Substitutions in a nanobody designed against Cas2

The target is the CRISPR-associated endoribonuclease Cas2 from Thermotogae: MYLIMIYDVNKKRVGKVLKVARKYLKWVQNSVLEGKITKSNFETLRNQILSIIDEDEDTIYWYILEPEFVPYRKIYGNKKINVTNII

The starting nanobody, numbered sequentially along its chain, is: EVQLVESGGGVVQPGGSLRLSCAASGFTLSDYNMHWVRQAPGKGPEWVSSILVVGDLPLYADSVKGRFTISRDNSKNTLYLQMNSLRPEDTALYYCARTTEEPLGGGVIRLKVDYSSQGTLVTVSS

The two are predicted to dock like this:
Amino acid sequence: MYLIMIYDVNKKRVGKVLKVARKYLKWVQNSVLEGKITKSNFETLRNQILSIIDEDEDTIYWYILEPEFVPYRKIYGNKKINVTNII
Amino acid sequence: EVQLVESGGGVVQPGGSLRLSCAASGFTLSDYNMHWVRQAPGKGPEWVSSILVVGDLPLYADSVKGRFTISRDNSKNTLYLQMNSLRPEDTALYYCARTTEEPLGGGVIRLKVDYSSQGTLVTVSS
């Protein structure tokens, strides 16, 4: 899968967050890392980041973008996927 | 009704440039994460570029970084892809797509395509 990590992390913790995230993702611009990652490595990365951050002060968004859009072309073909069953 | 209509494709020499347009109707373009996708002959779809609502953030596949620029003009409700330094391997059907955000919990968001354009052919050959 293709992952985009957008972060707003306190200066005290941001260095450690970046050190962990750069093992899996490329730093591409201010507050943004991205790259291809397996589902298993994403779970590991996310757990490591959660152990570093303060959930009251820090914010992380994880955007998942499928690198293959074959399902999206089928959706365009007539149907939207019912998304209520994914959450 | 939601529509996405692309234009600007054609035949160009290697090293040349093209600008693709994707005109949106039935929704406000700046409210949605928008994407460019391409499909080369005999291959599956390949993500090219996105512009996310959060921070108005442009993103690029490694294969096009430094050569392609995604942008939007909210006054014209139109998405653009400026393609420079084109290569034969950029030959594909290019289309734009709108996604919705599906929150999965814990700050995880899946981007799901709900509408896409028909596509415009870009051919890069000498």

All structures and effects on binding described here are computed estimates, not measurements.

1. Once I109E is introduced, the predicted interaction weakens. In the parent, the best design so far, I109 forms backbone hydrogen bonds with target W62 and I64 and rests against target Y63. The variant cannot be placed reliably. Glutamate has the same backbone groups, so the likely difficulty is a charge against an aromatic surface.

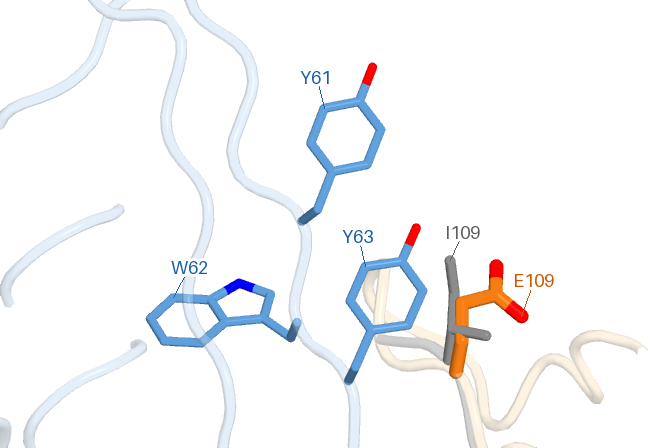
I109E near target Y61, W62 and Y63, with the old side chain gray, the new one orange and target residues blue. The close-ups each come from a single predicted structure, whose polar contacts are dashed; the description keeps to bonds found in a majority of the models.

2. Assuming the binder acquires T100Y, the complex is expected to be about as stable as before. The binder shifts, but neither threonine nor the larger tyrosine makes a lasting contact with the target. The parent is retained.

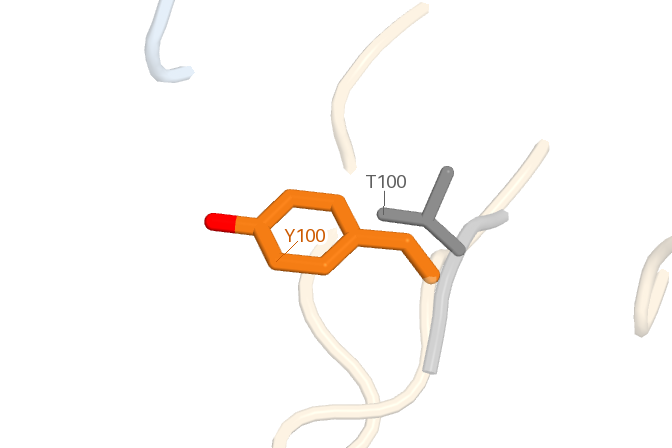
T100Y, with no target residue near enough to draw.

3. For E102N, the predicted verdict is a large loss. Binder E102 has no consistent partner on the target, yet replacing it with a shorter, neutral amide leaves the binding geometry uncertain. The contacts do not explain this.

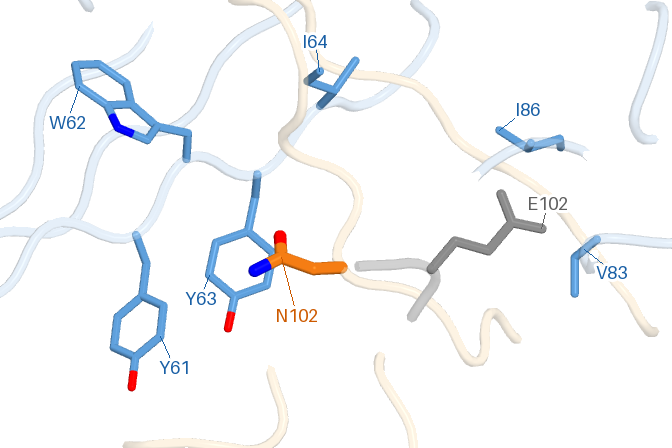
E102N laid onto the parent's pose, near target Y61 to I64, V83 and I86.

4. The Y115F variant roughly matches the parent in predicted affinity and is not kept. The binder's tyrosine lies against target K80, whereas phenylalanine, in a shifted pose, meets target Y76. The hydroxyl appears to contribute little.

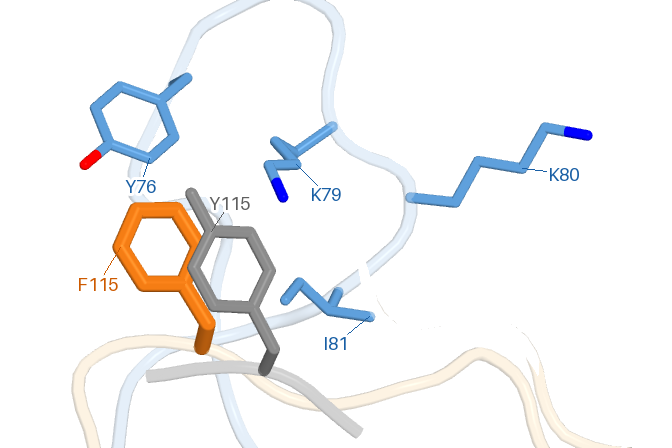
Y115F near target Y76, K79, K80 and I81.

5. In a word, the prediction for V113L is neutral. Valine has no stable contact, while the longer leucine reaches target F69. As the binder moves, its R110 gains a salt bridge to target E66, and its K65 exchanges one with target E34 for packing against target V28. These changes may cancel, and the parent stands.

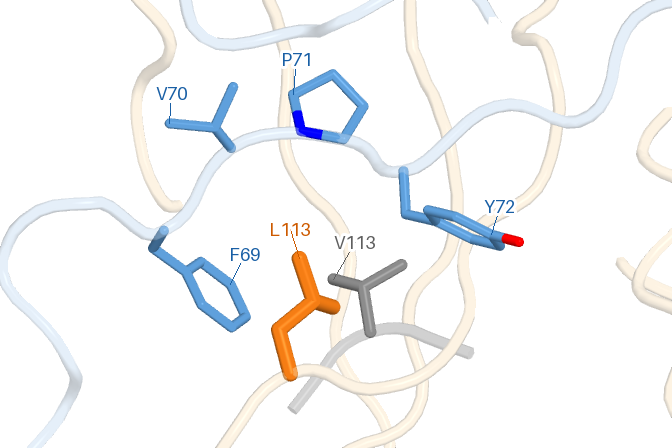
V113L near target F69, V70, P71 and Y72.

6. Once E102F is introduced, the modelled interaction weakens sharply, and no dependable pose emerges. Both an amide and an aromatic ring are thus poor replacements for a glutamate without a steady target partner. Its charge may support the binder's loop conformation, though this is conjecture.

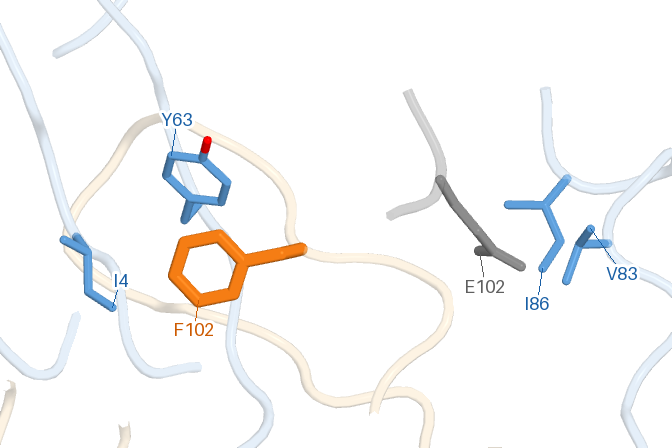
E102F laid onto the parent's pose, near target I4, Y63, V83 and I86.

7. If the binder acquires D114R, the complex is predicted to be less stable. Binder D114 only grazes target K80, and the arginine variant has no reliable placement. Reversing the charge near a lysine may be unfavorable, but so faint a contact is thin evidence.

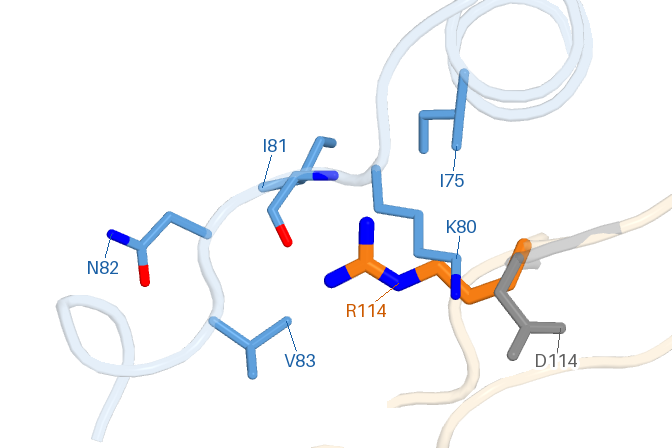
D114R laid onto the parent's pose, near target I75 and K80 to V83.

8. For V113F, the computed verdict is a large gain, and the variant becomes the parent. Where valine has no lasting contact, phenylalanine packs against target L65, E66, F69 and V70. The binder repositions, its S116 hydrogen-bonding to the backbone of target P71 and its V37 leaving target F69. The broad ring probably covers this mostly nonpolar loop in a way that valine and leucine cannot.

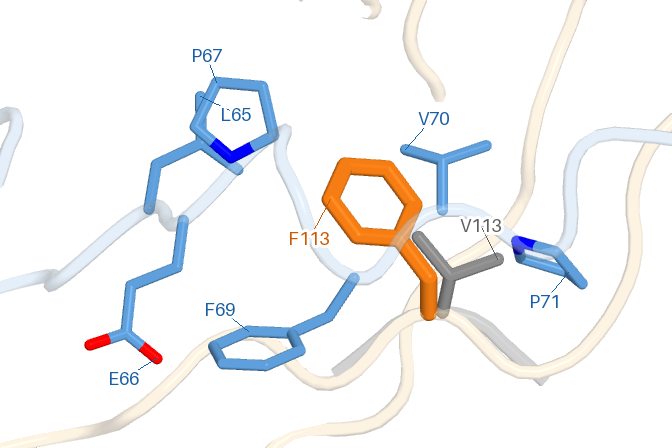
V113F near target L65 to P67 and F69 to P71, with the old binder laid onto the new pose.

9. The G55L variant gains predicted affinity and is carried forward with F113. Glycine has no steady contact, and leucine only brushes target I6 and V32. The pose adjusts so that binder V54 replaces binder L57 against target I6, while binder I109 loses contact with target Y61 and binder S116 loses its hydrogen bond. The benefit may come from reseating the loop on these nonpolar strand residues more than from leucine's own contacts.

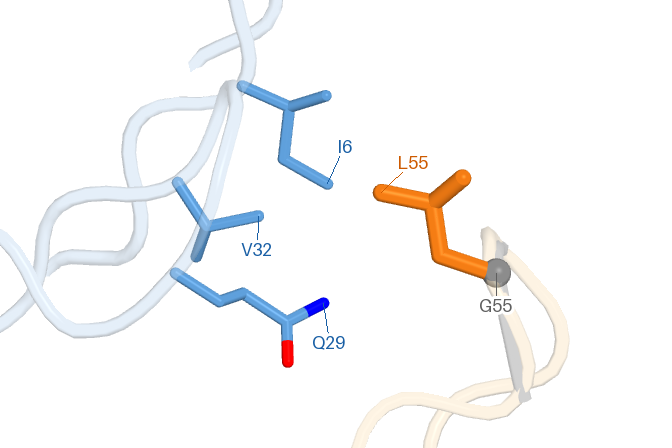
G55L near target I6, Q29 and V32, with the old binder laid onto the new pose.

10. Summed up in a word, the forecast for K112R is neutral, and lysine stays. Neither basic side chain engages the target consistently. Binder D62 loses its salt bridge to target K26, which suggests that this pair carries little weight.

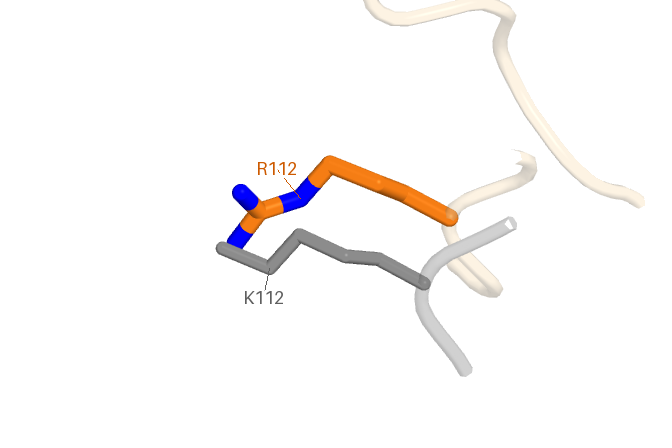
K112R, with no target residue close enough to show.

11. Once the reversion F113V is introduced, the predicted interaction weakens greatly. The parent's ring now lies against target L65, F69, V70 and P71, of which valine retains only F69. Binder V37 and W47 also part from target V70 and P67, respectively. A new hydrogen bond from binder Y95 to the backbone of target F69 apparently cannot replace the lost packing.

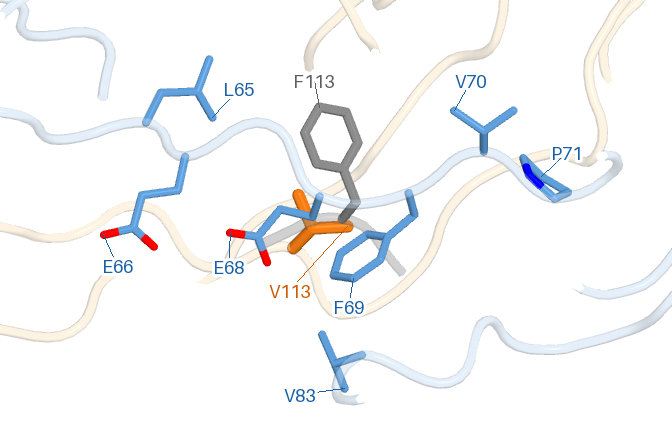
F113V near target L65, E66, E68 to P71 and V83.

12. Assuming the binder acquires G105E, the complex is expected to be less stable. Like glycine, glutamate merely skims target R46, forming no salt bridge despite the opposite charges. The neighboring binder G106 loses its backbone hydrogen bond to that arginine, perhaps because the bond depends on a conformation that glycine at 105 permits.

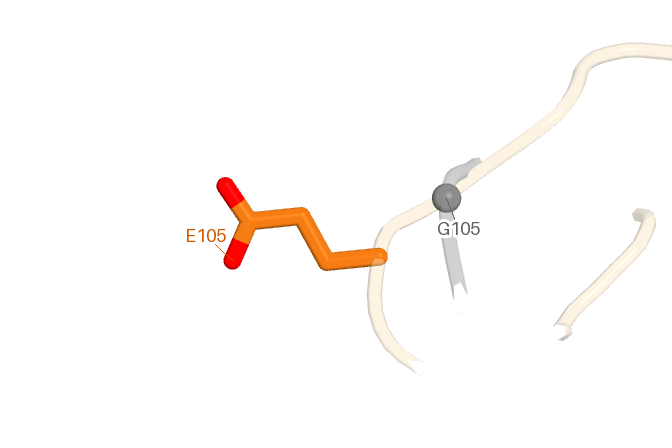
G105E, with no target residue within drawing range.

13. For D114R on the present parent, the predicted verdict is a large loss. The aspartate now lightly touches target V83, and arginine again leaves the pose unresolved. The penalty recurs with a different marginal contact, so loop shape or overall charge may matter more than any single pairing.

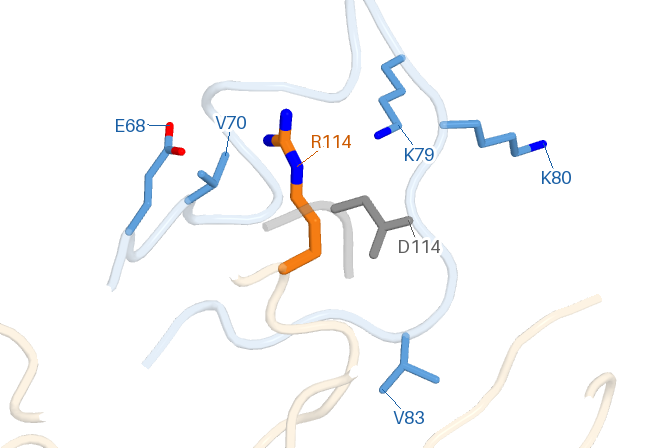
D114R near target E68, V70, K79, K80 and V83.

14. The I109E variant of the present parent loses heavily in predicted affinity. Isoleucine still pairs with the backbone of target W62 and I64 and leans on target Y63, while glutamate again yields no trustworthy arrangement. The gains elsewhere seem unable to offset a charge in this strand pairing.

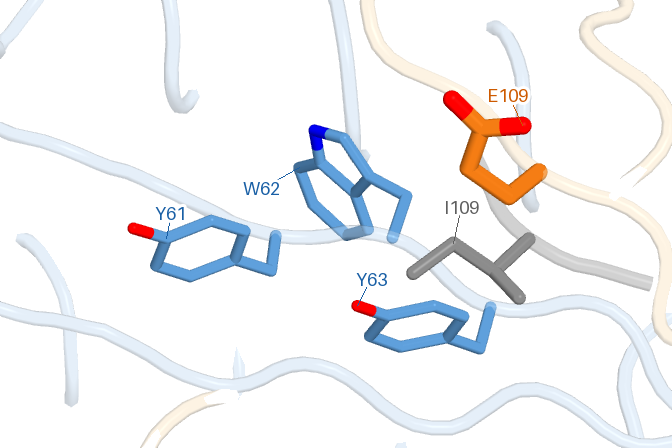
I109E beside target Y61, W62 and Y63.

15. In a word, the prediction for R110A is worse. Both side chains make only glancing contact with target I64, and binder Q118 even gains a backbone hydrogen bond to target R73. The contacts offer no clear reason for the loss.

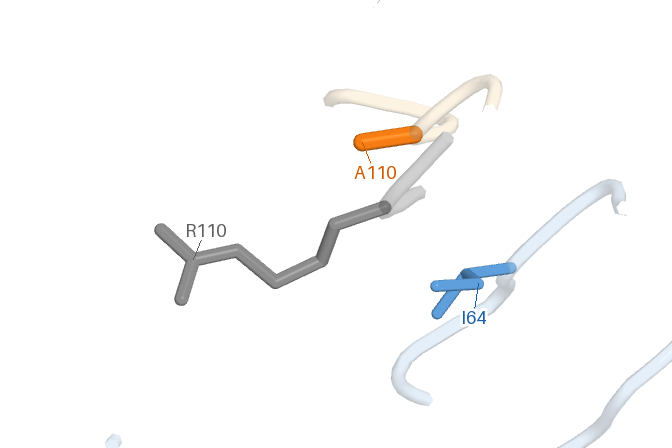
R110A beside target I64.

16. Once G106Q is introduced, the modelled interaction persists essentially unaltered, and glycine is kept. Glycine bonds to target R46 through its backbone, whereas glutamine both hydrogen-bonds to and packs against this helix residue. The added contact may be offset by the cost of ordering a flexible side chain.

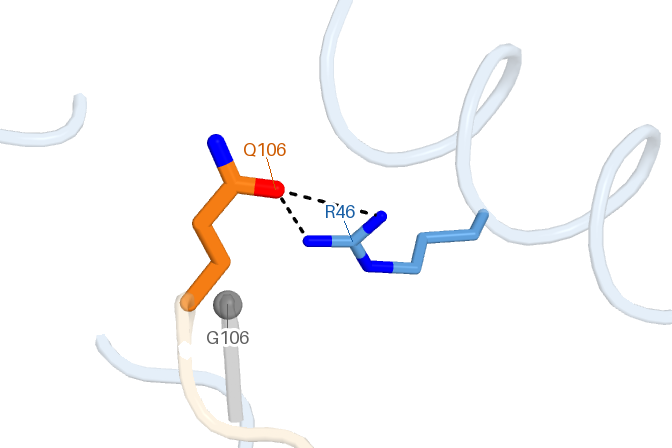
G106Q beside target R46.

17. If the binder acquires F113L, the complex is predicted to be far less stable. Leucine holds target F69 but gives up L65, V70 and P71. In the shifted pose, binder V37, P45 and Y95 also converge on target F69, with V37 leaving target V70. Contacts gathered on one residue seem a poor substitute for a ring spanning the loop.

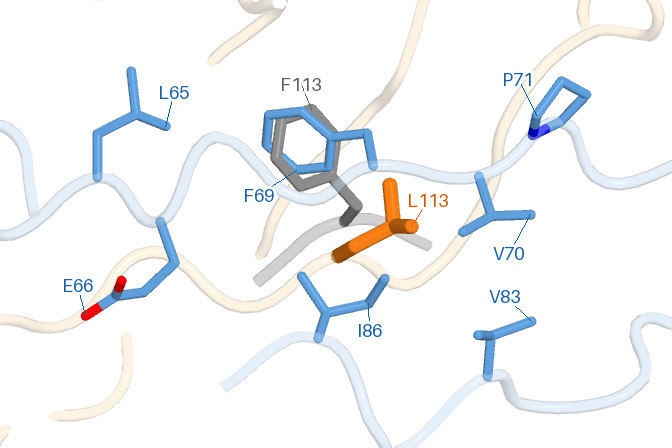
F113L near target L65, E66, F69 to P71, V83 and I86.

18. The V54I variant is about level with the parent in predicted affinity and is not adopted. Isoleucine keeps valine's contacts with target I6 and Y63 and extends to target Y61. The site appears to accept the extra carbon without rewarding it.

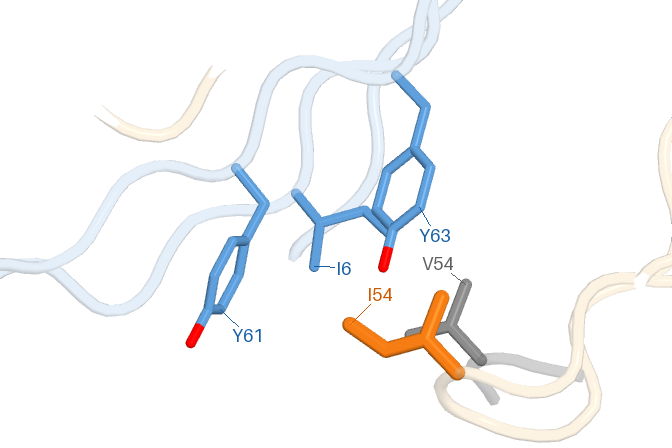
V54I near target I6, Y61 and Y63.

19. Put briefly, the prediction for F113I is much worse. Packing against target L65, F69, V70 and P71 gives way to a faint touch on target P67, and the binder moves so that its V37 and Y95 leave target V70. Taken with valine and leucine, this suggests that hydrophobicity is insufficient without the ring's reach and flat face.

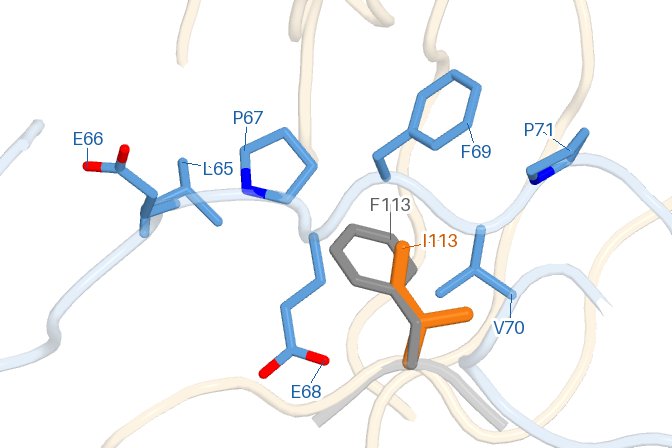
F113I near target L65 to P71.

The best design overall carries G55L and V113F and is predicted to bind far better than the start, with moderate confidence in its modelled interface: EVQLVESGGGVVQPGGSLRLSCAASGFTLSDYNMHWVRQAPGKGPEWVSSILVVLDLPLYADSVKGRFTISRDNSKNTLYLQMNSLRPEDTALYYCARTTEEPLGGGVIRLKFDYSSQGTLVTVSS

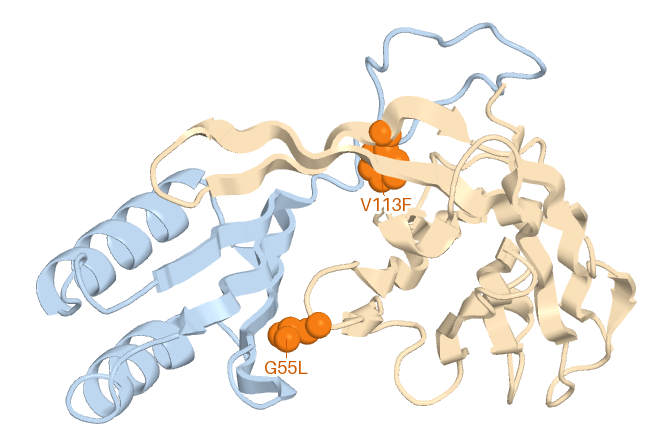
The final complex, with the target pale blue, the binder pale orange and the substituted side chains L55 and F113 as orange spheres.

The predictions favor a binder that pairs with a target strand and covers the nonpolar surfaces around it. Binder G107, I109 and L111 make backbone hydrogen bonds along target W62 to I64. Nonpolar side chains accompany this pairing, with binder V108 against target F42, R46, W62 and I64, and binder I109 and L111 against target Y63. The clearest preference is for phenylalanine at binder position 113, spanning target L65, F69, V70 and P71, while binder V37, P45, W47 and Y95 pack around the same loop.

Near target I6 and V32, the predictions prefer leucine to glycine at binder position 55 and accept valine or isoleucine at 54. Near target R46, they prefer glycine to glutamate at binder position 105, while 106 can supply its hydrogen bond as either glycine or glutamine.

Within the binder, they disfavor smaller aliphatic residues at 113, glutamate at 109 and arginine at 114. They also favor keeping E102 and R110, since even a residue with little direct contact can be costly to replace.